The target was a bacterial DUF433 domain-containing protein.

Target sequence: MERTKVKQRHPLIVKRRDICGGRPTIAGTRIKVSQIVLEYEHLGWTPDEIVRAHPHLTLSQIHAALAYYYDHPEEINEEMRESEELVESLKGEYAKRPTAEAV

Starting minibinder sequence: GPIIYTEEEAERIGREYSREMFAFLREVYGVPNLPFPEDDKAEARRMIKMSVKHGVSPLEAMFLVGAHYYDMYKDEAAAILAAAQ

Co-folded model of the target and the binder:
Amino acid sequence: MERTKVKQRHPLIVKRRDICGGRPTIAGTRIKVSQIVLEYEHLGWTPDEIVRAHPHLTLSQIHAALAYYYDHPEEINEEMRESEELVESLKGEYAKRPTAEAV
Amino acid sequence: GPIIYTEEEAERIGREYSREMFAFLREVYGVPNLPFPEDDKAEARRMIKMSVKHGVSPLEAMFLVGAHYYDMYKDEAAAILAAAQ
């Protein structure tokens, strides 16, 4: 069997079936690459602001997540698109709730 | 024009909607004791930043942030439910 070396290697990024449905995460954490991308690209946070919001992460880990995104933009963008559909589903579930959680 | 919060409003509203988000996700999963991050301050800031950056209400921001948390914890929630059977 021929071994094919993939263009990129990302030792700080893992996919584990029991963590976030196997989506790419920062190794040793439950923090998804797509969450870092949301904060950087969508919220406009700098890496310094992102690391302050994740006190157990380093700047190296933040940049590793961004590097993974730029090597796999289609994968992460699809994950982000699925999140948009999930938002509408969650809104629907929330609207069905009685406000009786305080009862 | 941009949405602006006072510092007190940002802390209060951000914490309120962060806690509402987690309570809602526990309901959606059916796992009342699902552990979520304990850093309420970081979560409150995400809620407010989402609201300000995108010009949306805190409720709308809650759903945008909540969709990420839903995905992050669904496997843990499923494991807890399976263990309870």

All structures and effects on binding described here were computed, not measured.

In the first trial, the binder replacements R46E, L59Y and D75E were together predicted to reduce binding sharply relative to the starting design, which served as the initial baseline. Binder Arg46 had formed a salt bridge with target Glu39, hydrogen-bonded to His54 and the Ala53 backbone, and rested against Trp45. Binder Leu59 had contacted target Tyr94, and Asp75 had engaged the target loop at Asp18, Cys20 and Gly21. The variant yielded no reliable pose. Charge reversal beside target Glu39 was a plausible cause, but the replacements were not separated.

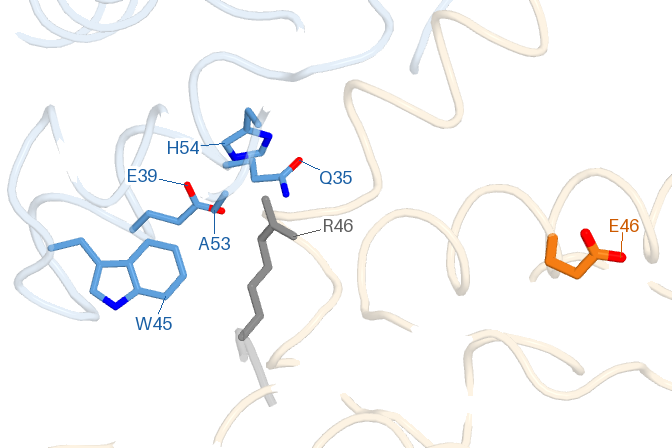
R46E is overlaid on the earlier pose near target Glu39, Trp45, Ala53 and His54, with the old side chain gray, the new one orange and target residues blue. Here and below, any dashes link polar atoms that lie close in one sampled model; only those that persist from model to model count as bonds in the text.

Predicted binding deteriorated after A42I in trial 2. Ala42, in the binder's second helix, had lain against target Ala53, as did the isoleucine. However, binder Arg46 lost its hydrogen bond to target His54, and binder Asp75 lost contact with target Asp18 and Cys20. The branched side chain may have been too bulky for this close approach.

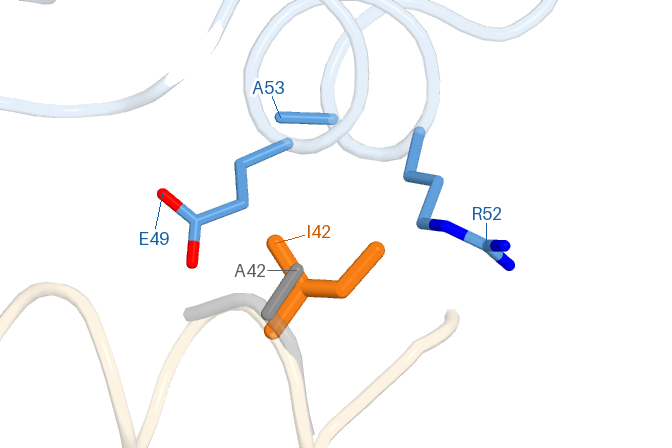
A42I is shown in the new pose with target Glu49, Arg52 and Ala53.

In trial 3, E76A was strongly detrimental to modelled binding. Glu76, in the binder's third helix, had formed a salt bridge with target Arg30, which alanine could not supply, and no dependable pose was found. The starting arrangement appeared to rely on this charge pair.

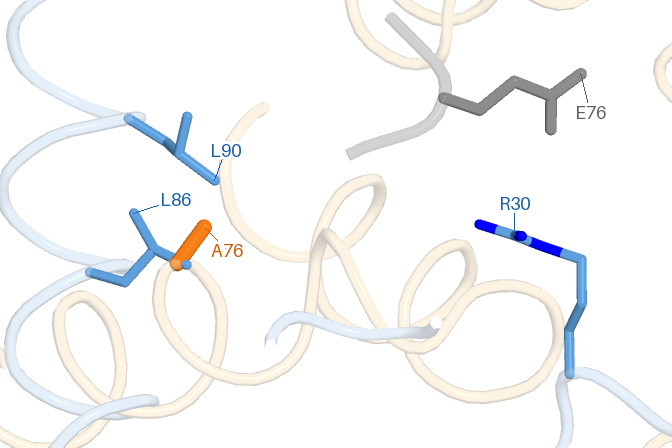
E76A is overlaid on the earlier pose near target Arg30, Leu86 and Leu90.

In trial 4, A42G was predicted to enhance affinity greatly over the baseline. Unlike the alanine, which had touched target Ala53, glycine made no persistent contact, and the pose shifted. Binder Arg46 gave up its interactions with target Glu39, Trp45 and His54 and settled against Ala53 and Pro55, while binder Glu43 gained a hydrogen bond to target His54. Together with the isoleucine result, this suggested that less bulk at position 42 let the second helix seat more favorably. A42G was carried forward in the new baseline.

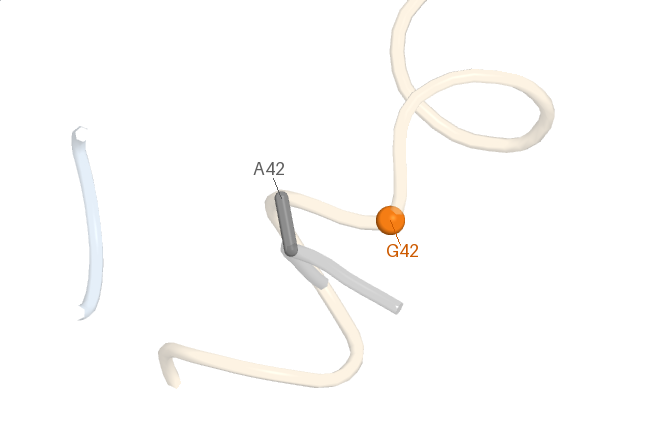
A42G is shown in the new pose, with no target residue near enough to draw.

With E7D in trial 5, the baseline's predicted affinity was retained. Position 7, in the binder's first helix, had no lasting target contact as either glutamate or aspartate, consistent with the lack of effect. The replacement was not kept.

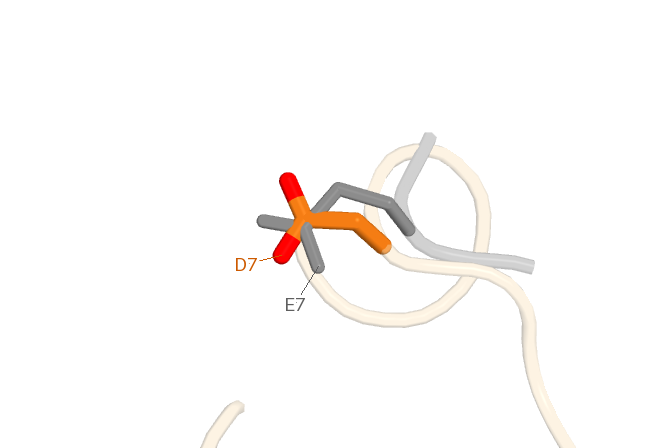
E7D is shown with no target residue within drawing range.

The M50V variant of trial 6 had much lower computed affinity than the baseline. Met50, in the binder's second helix, had lain across target Trp45 and Glu49, whereas valine reached only Trp45. The pose moved, separating binder Glu43 and Met47 from target His54, and binder Arg46 from target Pro55. The long, flexible methionine probably filled space that a short, branched residue could not.

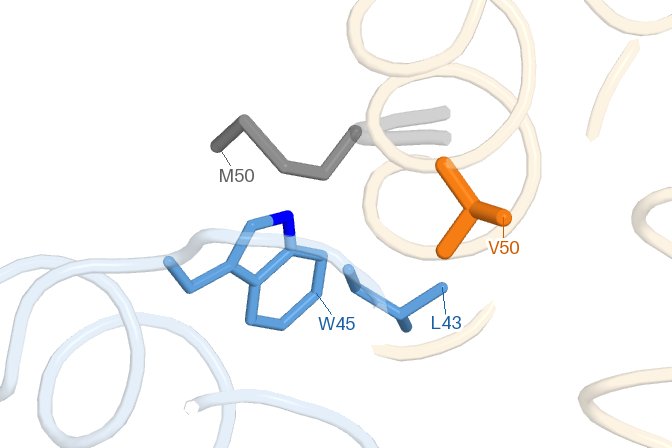
M50V is shown in the new pose beside target Leu43 and Trp45.

In trial 7, E20I, E27Q and D75N were predicted to reduce binding severely. Glu20 and Glu27, in the binder's first helix, had both formed salt bridges with target Arg97, and Glu20 had also hydrogen-bonded to target Tyr94. Binder Asp75 had only grazed target Arg17 and Asp18 in the baseline. The variant could not be placed with confidence. Removing the negative charge around Arg97 was the likeliest explanation, although no replacement was tested alone.

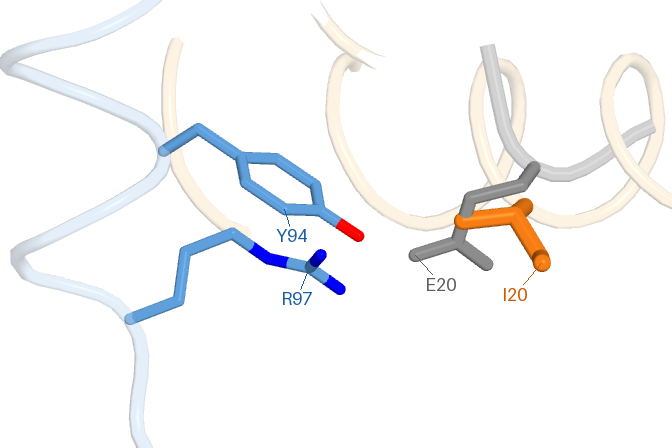
E20I is overlaid on the earlier pose near target Tyr94 and Arg97.

Modelled binding deteriorated markedly after E43S, M47Y and Y73W in trial 8. Binder Glu43 had hydrogen-bonded to and rested on target His54, whereas serine merely brushed Ala53. Binder Tyr47 kept the methionine's contact with target His54 but exchanged Gln35 for Trp45, and binder Trp73 lay more fully against target Arg30 than the tyrosine had. The binder's own His54 lost a hydrogen bond to the backbone of target Leu43. The added aromatic contact apparently did not offset the lost polar interactions.

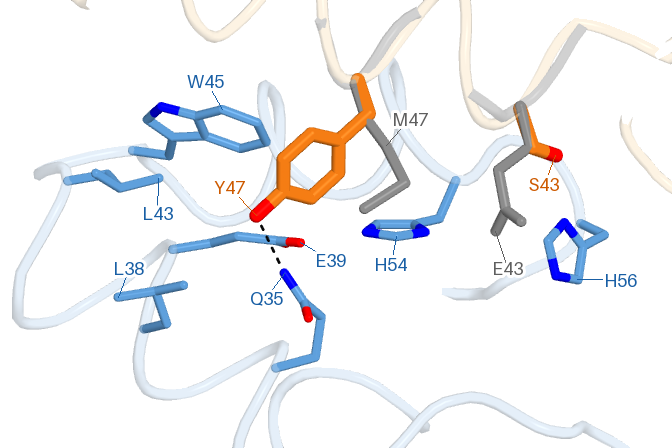
M47Y and E43S are shown with target Gln35, Leu43, Trp45 and His54.

In trial 9, F63Q was neutral for predicted binding. Phe63, in the binder's third helix, had covered target Leu90, Lys91 and Tyr94, and glutamine retained only Lys91. The ring therefore seemed dispensable despite its broad contact. The baseline was unchanged.

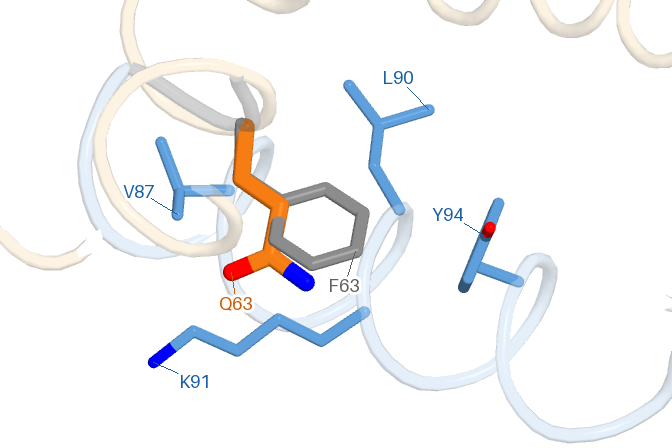
F63Q is shown with target Val87, Leu90, Lys91 and Tyr94.

In trial 10, E27R was predicted to reduce affinity substantially from the baseline. The salt bridge between binder Glu27 and target Arg97 gave way to two positive charges in close proximity, and binder Leu64 lost contact with target Leu43. Exchanging attraction for repulsion probably accounted for the decline.

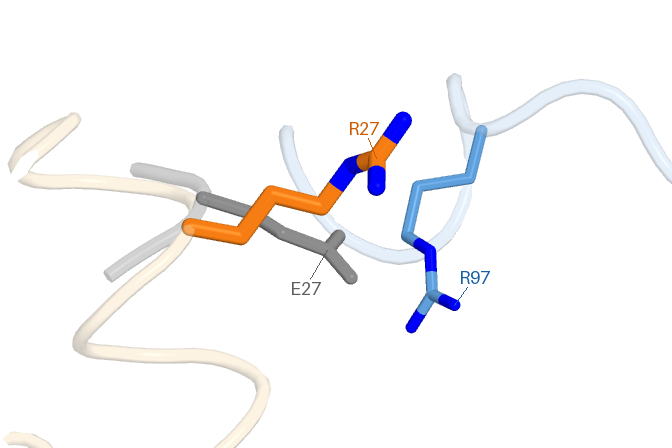
E27R is shown beside target Arg97.

With F24M, E27D and L64H in trial 11, computed affinity stayed near that of the baseline. Binder Met24 preserved the phenylalanine's contacts with target Leu90 and Tyr94, but not Glu93 or Arg97, while binder Val28 gained contact with Glu93. Binder Asp27 maintained the salt bridge to target Arg97, and binder His64 lay against target Val87, where the leucine had met Leu43. Keeping the acid at position 27 and a hydrophobic residue at 24 appeared sufficient in this combination, which was not adopted.

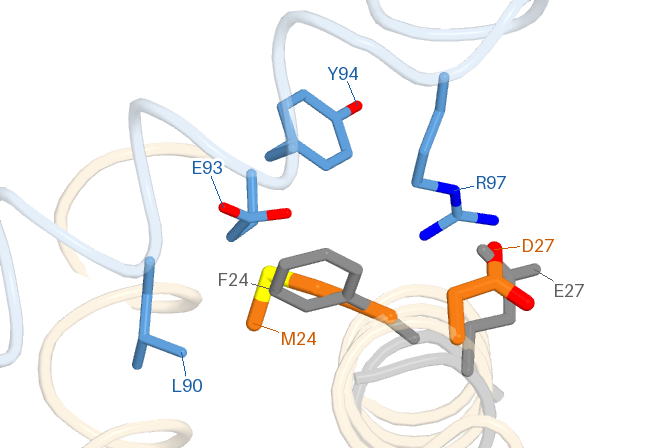
F24M and E27D are shown with target Leu90, Glu93, Tyr94 and Arg97.

The H68A variant of trial 12 fell far below the baseline in predicted affinity. His68, in the binder's third helix, had rested against target Gln35, and without it no reliable pose emerged. This modest contact did not readily explain so large an effect, although the ring may have helped to position the helix.

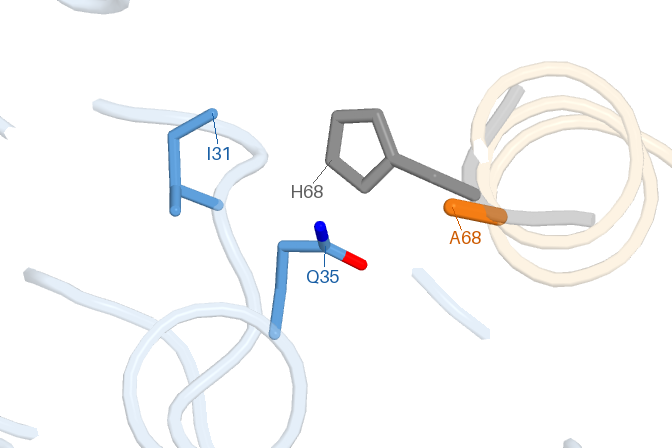
H68A is overlaid on the earlier pose near target Ile31 and Gln35.

In trial 13, S51N, M72I and E76K were together predicted to boost binding. Binder Asn51 lay against target Trp45, which the serine had only skimmed. Binder Ile72 stayed against target Arg30 but lacked the backbone hydrogen bond made by Met72. Neither glutamate nor lysine at binder position 76 held a target contact, so the salt bridge that had seemed important in trial 3 was already absent from this baseline. Elsewhere, target Arg30 gained a salt bridge with binder Asp40 and a hydrogen bond with binder Tyr73, while binder Leu64 left target Leu43. The new partners for Arg30 may have driven the gain, but no single replacement could be credited. All three were carried forward in the new baseline.

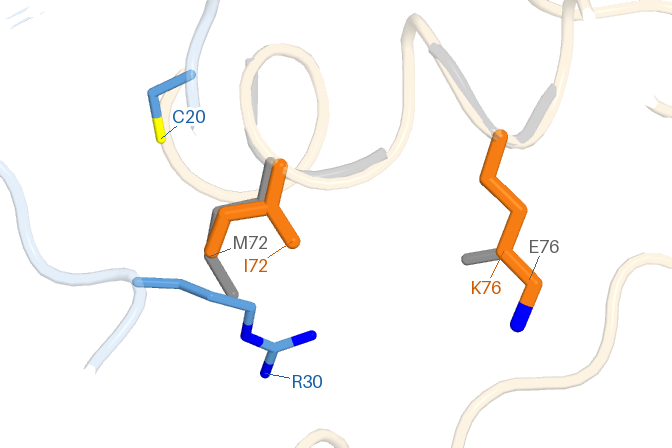
M72I and E76K are shown with target Cys20 and Arg30.

Predicted binding remained comparable after F63L in trial 14. Leucine kept the contacts of binder Phe63 with target Leu90 and Lys91 but not Tyr94, and the adjacent binder Leu64 gained contact with target Val87. As with glutamine, the position did not appear to need an aromatic ring. Phe63 stayed in the baseline.

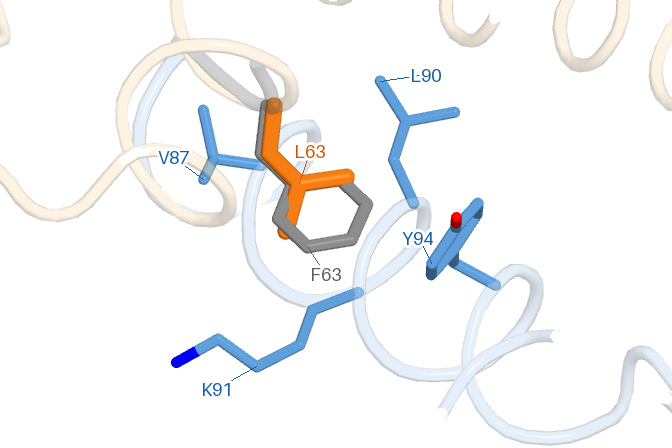
F63L is shown with target Val87, Leu90, Lys91 and Tyr94.

In trial 15, the combination of R46D, M47L and A67F was highly detrimental to computed binding. Binder Arg46 had hydrogen-bonded to the backbone of target Arg52 and Ala53 and rested on Ala53 and Pro55, whereas aspartate made no stable contact. Binder Leu47 extended the methionine's contact with target His54 to Trp45 and Ala53, and binder Phe67 spread from target Leu86 to Ser83 and Val87. Binder His68 also gained a hydrogen bond to target Gln35, but the binder lost the links from its Asp40 to target Arg30 and its His54 to target Leu43. A short acid could not replace arginine as a donor to backbone carbonyls, which may have outweighed the extra hydrophobic contact.

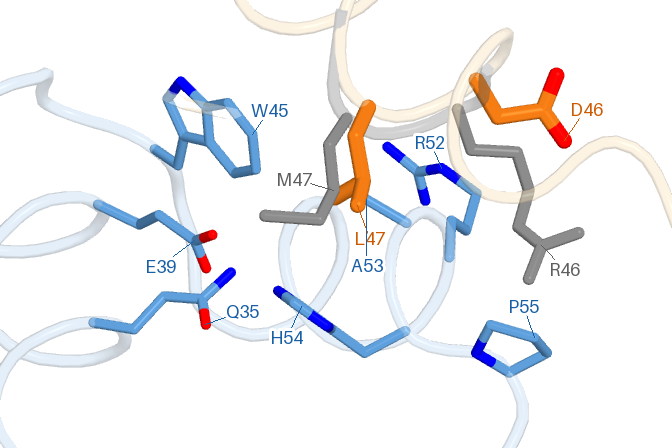
M47L and R46D are shown with target Trp45, Arg52, Ala53, His54 and Pro55.

In trial 16, E20D, E27R and M47L were predicted to reduce affinity from the baseline. Binder Asp20 lost the glutamate's interactions with target Tyr94 and Arg97, presumably for lack of reach. Binder Arg27 gave up its predecessor's salt bridge and only brushed target Arg97, Pro98 and Glu101. Binder Leu47 added target Trp45 to its His54 contact, while binder Phe24 and Val28 withdrew from target Arg97 and Leu90, respectively. The result again pointed to the acids facing Arg97, without isolating either.

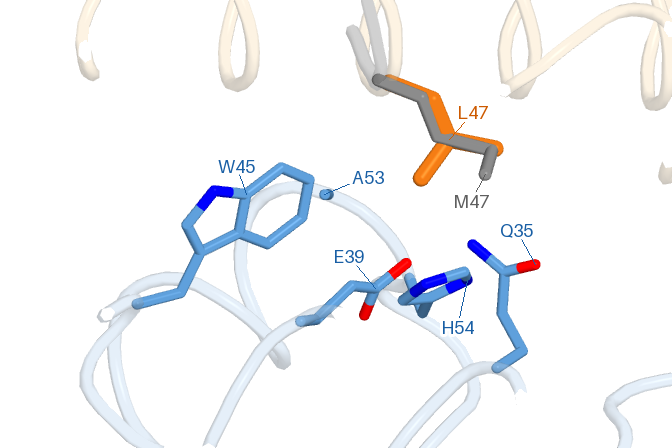
M47L is shown with target Gln35, Glu39, Trp45, Ala53 and His54.

With E43Y, P58V and D71P in trial 17, predicted affinity was greatly diminished versus the baseline. Binder Tyr43 lay against target Ile31 and His54 but lacked the glutamate's hydrogen bond, and binder position 58 made no steady contact before or after. Binder Asp71 had formed salt bridges with target Arg23 and Lys32, whereas proline just grazed Leu86. Binder His68 also lost target Gln35, and binder His54 its hydrogen bond to target Leu43. The missing polar contacts and distortion of the third helix by proline were both plausible causes.

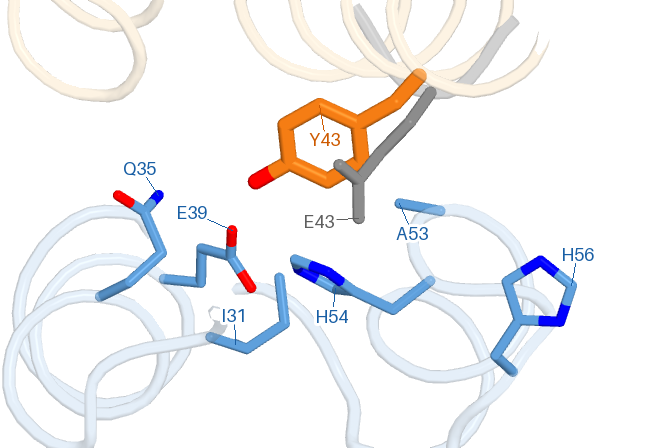
E43Y is shown with target Ile31, Gln35, Ala53 and His54.

The best design overall was that of trial 13, which carried A42G, S51N, M72I and E76K. Its interface was modelled with confidence, and its predicted binding was far better than that of the starting design.

Final sequence: GPIIYTEEEAERIGREYSREMFAFLREVYGVPNLPFPEDDKGEARRMIKMNVKHGVSPLEAMFLVGAHYYDIYKDKAAAILAAAQ

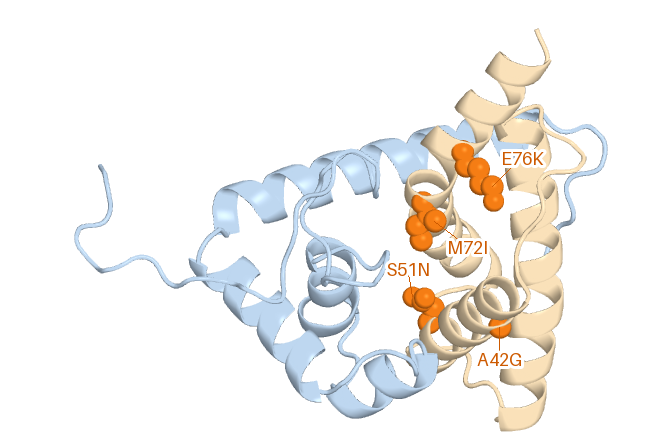
The final complex is shown with the target pale blue, the binder pale orange and side chains that differ from the start as orange spheres.

Overall, the predictions favored a binder that met the target's basic residues with acids: Glu20 and an acid at 27 for target Arg97, Asp71 for target Arg23 and Lys32, and Asp40, assisted by Tyr73, for target Arg30. Along the binder's second helix, they favored glycine at 42, a hydrogen-bonding Glu43 for target His54, Arg46 for the target backbone at Arg52 and Ala53, and the long Met50 over target Trp45 and Glu49. They also favored keeping binder His68 against target Gln35. Binder positions 24 and 63, facing target Leu90 and Tyr94, tolerated non-aromatic side chains.

Single replacements argued against bulk at binder position 42, positive charge at 27, shortening at 50 or 68, and removing an acid while it paired with target Arg30. Combined replacements argued less directly against an acid at 46, proline at 71, and loss of glutamate at 20 or 43. Added hydrophobic contact did not rescue predicted binding in variants that gave up these polar anchors.